# Mutating a minibinder against a matrixin family metalloprotease

The target is a matrixin family metalloprotease from the Terrabacteria group, possibly a single domain of the protein. Its binding site combines a strand, the neighboring loops and a histidine-rich cleft.

Target sequence: MKMAAASVSAMAFGISFMGSAPASAHFLGNDSVDDREIRWEDETRYDDARKHAINAWDNSSLNRINIAPDAWNTVADLEWRDSNRTDVTWDGLWKPRSGADAIYLNVRYLKDYGKTKRRGVATHELGHALGLAHSYRGQIMVNNTPDRGSLTTPQSHDKADYHSLWG

Starting minibinder, 74 residues: MSERLREITDEGTDLFMEGASDEEIKKFYEQMAKEYPEYAKFLRKLANAKDAYEMMMILQEAGFMNVDWYFLPQ

Binder helix 1 lies against target R81, R85, W90, K95, R97 and S98. A short binder strand, residues 66 to 69, runs beside target residues 91 to 94, near the target's H124, H128 and H134. All structures and outcomes here are computed predictions, not measurements.

## Variant 1: D10T

What happens when threonine replaces an aspartate in binder helix 1?

Result: D10T leaves computed binding about the same. D10 forms a salt bridge with target K95, hydrogen bonds to S98 and rests against R97, whereas threonine keeps only the R97 contact. The pose shifts, and binder T13 and D14 form polar interactions with K95, which may compensate, although D14 gives up its salt bridges to target R81 and R97. The start remains the running best.

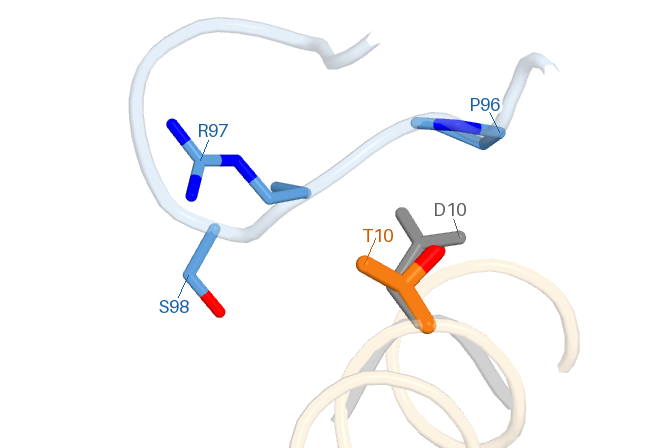
D10T near target P96, R97 and S98, with the old binder laid onto the new pose, the old side chain gray, the new one orange and target residues blue. The close-ups each come from a single predicted structure, whose polar contacts are dashed; some don't hold up in repeat predictions, and the text doesn't count them.

## Variant 2: D10E

How does a longer acid fare at the same position?

Result: D10E is predicted to weaken binding and is dropped. Glutamate retains the charge that pairs with target K95, but the variant cannot be placed reliably, so its contacts and the cause of the loss are unknown.

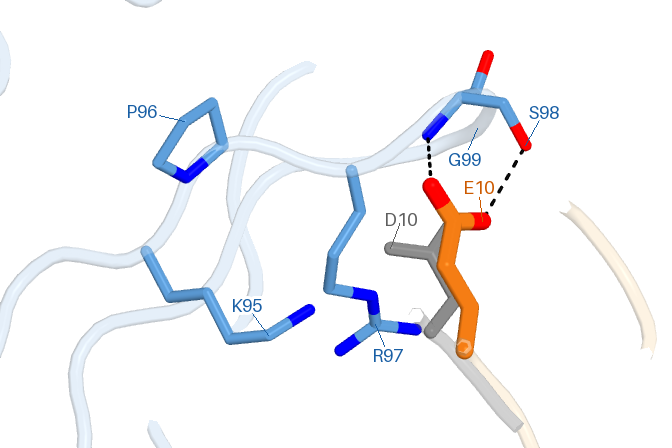
D10E with target K95, P96, R97, S98 and G99.

## Variant 3: F16W

What does a larger aromatic ring do at binder position 16?

Result: F16W underperforms in silico, so phenylalanine stays. From helix 1, F16 lies against target R85 and hydrogen bonds to it through the backbone. Tryptophan may be too bulky here, but there is no dependable model of the complex to confirm that.

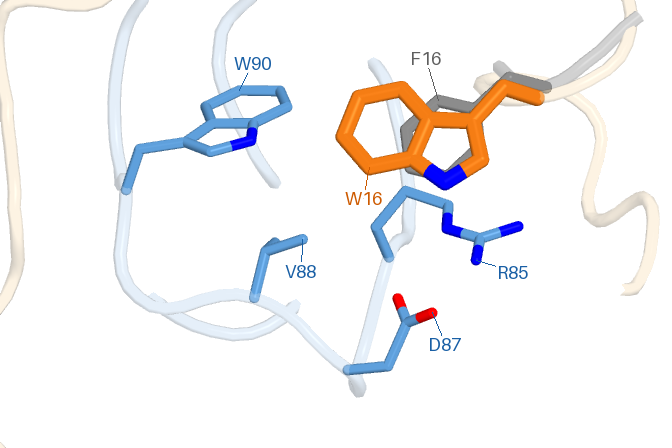
F16W with target R85, D87, V88 and W90.

## Variant 4: A52R

What follows from adding a positive charge to binder helix 4?

Result: A52R makes little difference to predicted binding and is not kept. Alanine only grazes target D87 and V88. Arginine forms a salt bridge with D87 but also approaches the positive target R85, so attraction and repulsion may cancel.

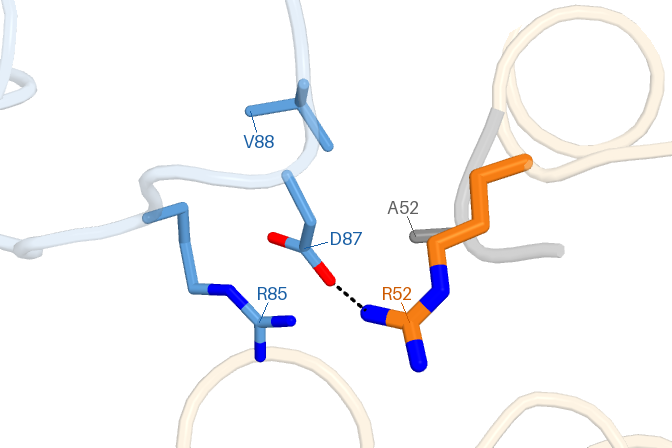
A52R with target R85, D87 and V88.

## Variant 5: E7K

Does reversing the charge at binder position 7 matter?

Result: E7K performs about as well as the running best in silico and is set aside. This helix 1 glutamate just brushes target S98. Lysine sits more closely against that serine but gains no charged partner, which may explain why the sign matters little.

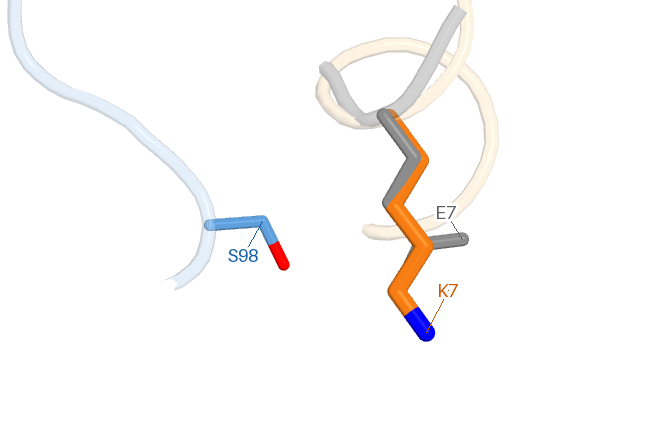
E7K beside target S98.

## Variant 6: D68M

How does a nonpolar side chain fare in place of the binder strand's aspartate?

Result: D68M is predicted to destabilize the complex and is dropped. D68 pairs its backbone with target D91 and G92 and hydrogen bonds to H124, H128 and H134, though it lies near the negative E125. Methionine yields no trustworthy pose. It plausibly suits this polar cleft poorly, even with the charge repulsion removed.

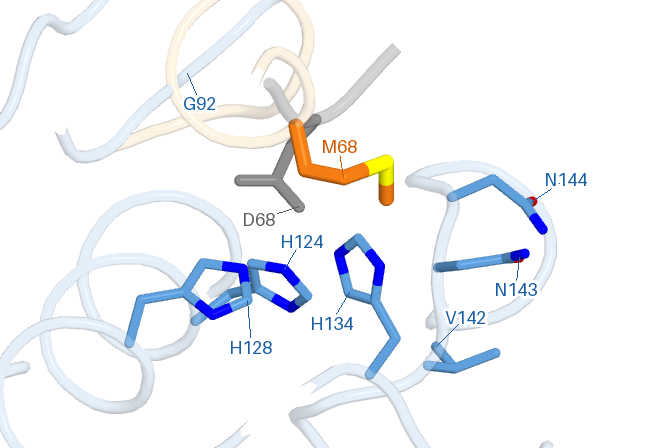
D68M laid onto the earlier design's pose, with target G92, H124, H128, H134 and V142 to N144.

## Variant 7: D10Y

What does an aromatic ring do at binder position 10?

Result: With D10Y, computed binding holds steady, and the running best is unchanged. Tyrosine trades the salt bridge to target K95 and the hydrogen bonds to S98 for packing against P96 as well as R97, plus a backbone hydrogen bond to K95. As with threonine, the pose shifts and binder T13 and D14 bond to K95. Since tyrosine is tolerated and glutamate is not, neither size nor charge alone explains this position.

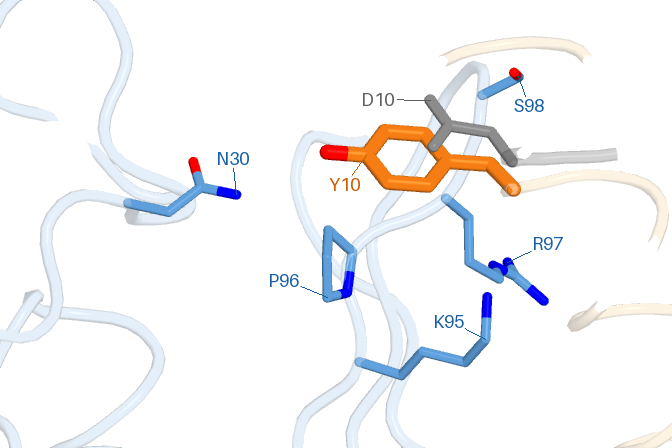
D10Y with target N30 and K95 to S98, the old binder laid onto the new pose.

## Variant 8: Y53N

What happens when a small amide replaces a tyrosine in binder helix 4?

Result: Y53N is predicted to strengthen binding greatly and becomes the running best. Tyrosine has no consistent target contact, whereas asparagine nestles against target V88 and hydrogen bonds to both the backbone and side chain of T89. A short amide can donate and accept hydrogen bonds, which probably suits this loop.

The binder strand also adjusts. V67 gains a backbone hydrogen bond to target H134, while D68 loses its bonds to the target histidines and sits against G92, near the negative D91.

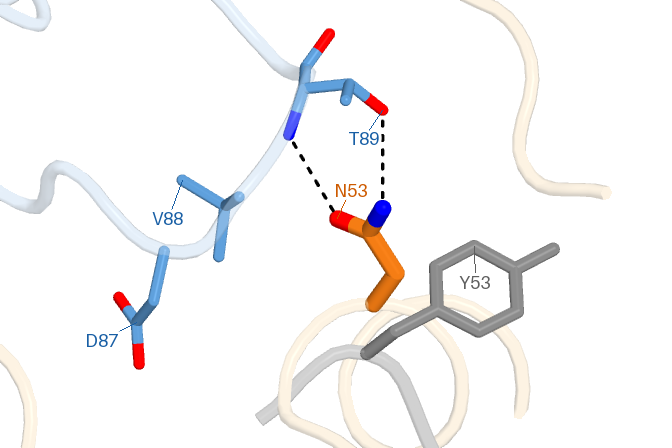
Y53N with target D87, V88 and T89.

## Variant 9: M65V

With N53 in place, what does a shorter side chain do just before the binder strand?

Result: M65V is neutral in silico and is not carried forward. Methionine touches target L93 and K95, while valine reaches only K95. Binder M56 also loses contact with target W90, suggesting that some of this packing is dispensable.

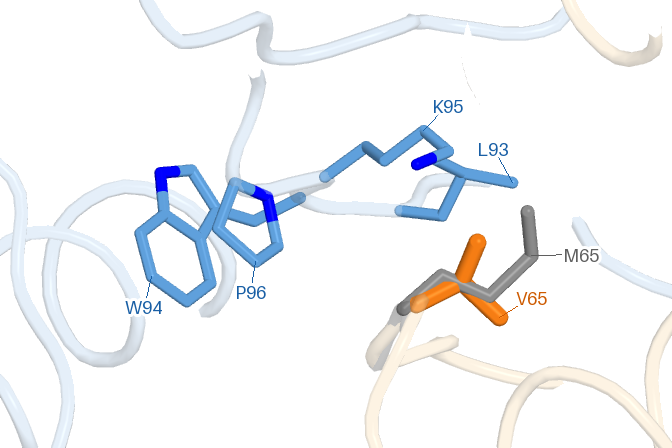
M65V with target L93, W94, K95 and P96.

## Variant 10: M17T

How does a small polar residue fare at binder position 17?

Result: Computed binding goes down with M17T, so methionine stays. M17 extends from helix 1 to the rings of target W90 and Y104. Threonine touches Y104 and S83 but misses W90. Lost nonpolar packing is the likely cost, even though binder F16 now meets W90 and binder D22 gains a salt bridge to target R85.

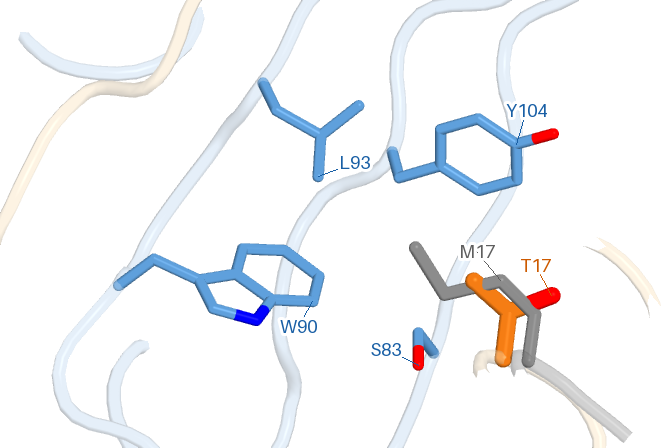
M17T with target S83, W90, L93 and Y104.

## Variant 11: G63A

What is the effect of adding a methyl group to a binder loop glycine?

Result: G63A is expected to hurt binding severely and is rejected. Both residues only skim target P96, so direct contacts do not explain the drop. Elsewhere, binder T9 loses a hydrogen bond to target K95, and binder T13 and M65 lose packing with target Y104 and L93, respectively, though F16 and Y70 gain some. The loop may need a backbone shape that glycine adopts more easily.

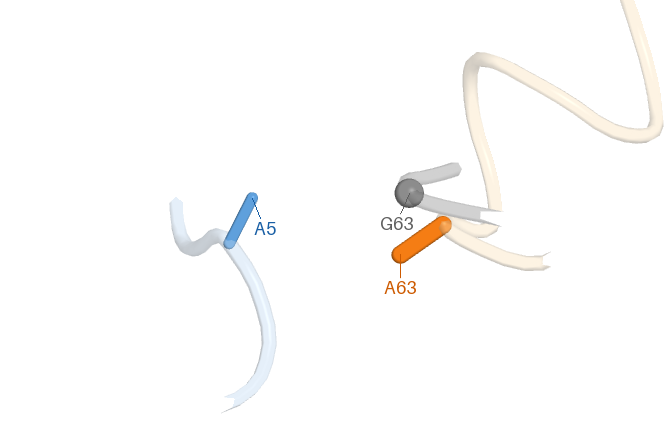
G63A with target A5.

## Variant 12: R6M

What happens when methionine replaces an arginine in binder helix 1?

Result: R6M outperforms the running best in silico and is carried forward with Y53N. Both side chains lie against target P96 and R97, so the contacts show no clear cause. Methionine may preserve the packing while removing a positive charge near R97.

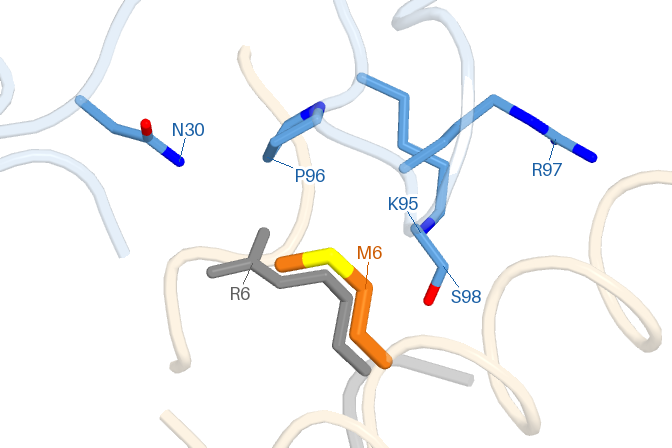
R6M with target N30, K95, P96, R97 and S98.

## Variant 13: N66H

What does histidine do at the beginning of the binder strand?

Result: N66H is predicted to stabilize the complex and joins the running best. Like asparagine, histidine touches target L28 and H128 and pairs its backbone with W94. It also packs against W94, so its flat ring probably fills the space better. Further along, binder W69 and L72 gain contact with target N144.

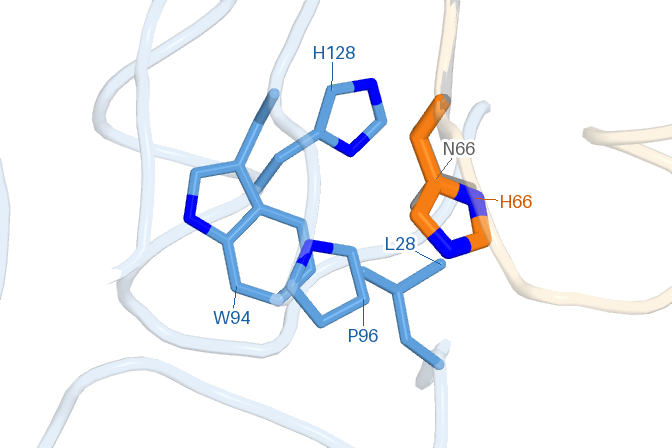
N66H with target L28, W94, P96 and H128.

## Variant 14: M1E

Does an acid at the binder's N terminus change anything?

Result: M1E leaves predicted binding essentially unchanged and is not kept. Methionine makes no lasting contact and glutamate scarcely reaches target A4, consistent with a position outside the main interface.

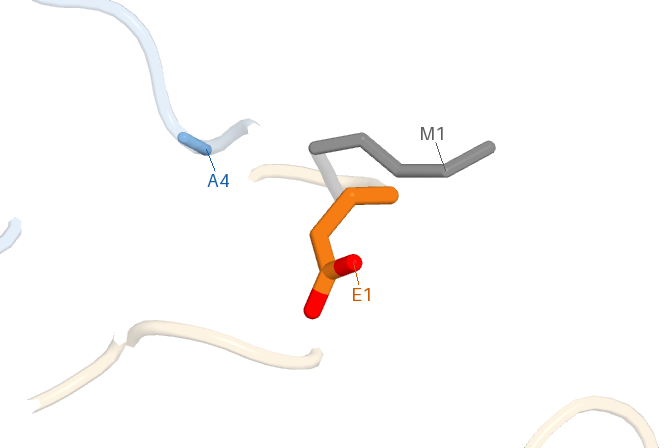
M1E with target A4.

## Variant 15: E7L

How does a nonpolar residue fare at binder position 7?

Result: Computed binding goes down sharply with E7L, so glutamate stays. Leucine rests against target S98, which glutamate hardly meets, but binder M6, T9 and T13 lose their respective contacts with target P96, K95 and Y104. Lysine is tolerated in the starting design, so a flexible charged residue of either sign may help seat helix 1, although the two backgrounds differ.

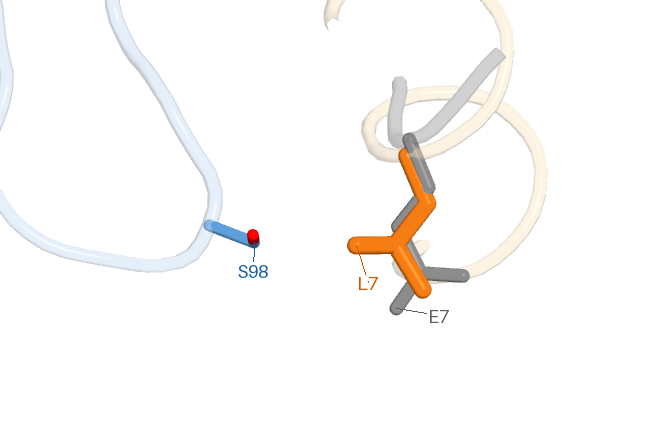
E7L beside target S98.

## The overall best design

The best design carries Y53N, R6M and N66H. It far outperforms the start in silico, and its interface is predicted with confidence.

Final sequence: MSERLMEITDEGTDLFMEGASDEEIKKFYEQMAKEYPEYAKFLRKLANAKDANEMMMILQEAGFMHVDWYFLPQ

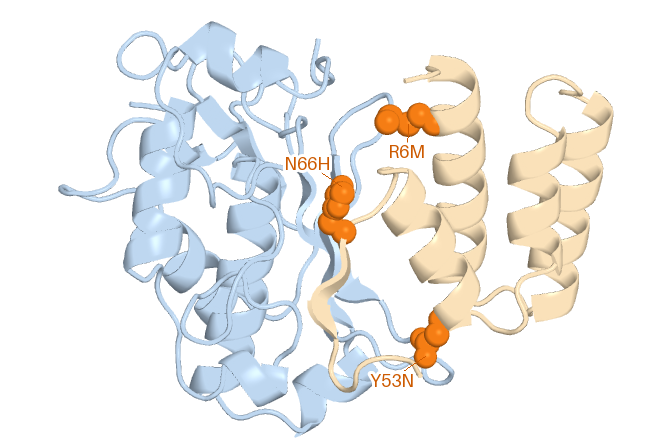
The whole final complex, with the target pale blue, the binder pale orange and the side chains of R6M, Y53N and N66H as orange spheres.

## What this target wants from a binder

The predictions favor backbone pairing from binder residues 66 to 71 with target T89, D91, G92, W94, N143 and T145. In this stretch they prefer histidine at 66 against target W94 and aspartate over methionine at 68. Nearby, they favor a small amide at binder 53 that hydrogen bonds to target T89.

On helix 1, they favor methionine at 6 against target P96 and R97, phenylalanine at 16, and a long nonpolar side chain at 17 against target W90 and Y104. Binder D10 and D14 pair with the target's basic residues, although position 10 also accepts threonine or tyrosine.

The predictions argue most strongly against alanine in place of binder G63 and leucine at 7, and also against glutamate at 10, tryptophan at 16 and threonine at 17.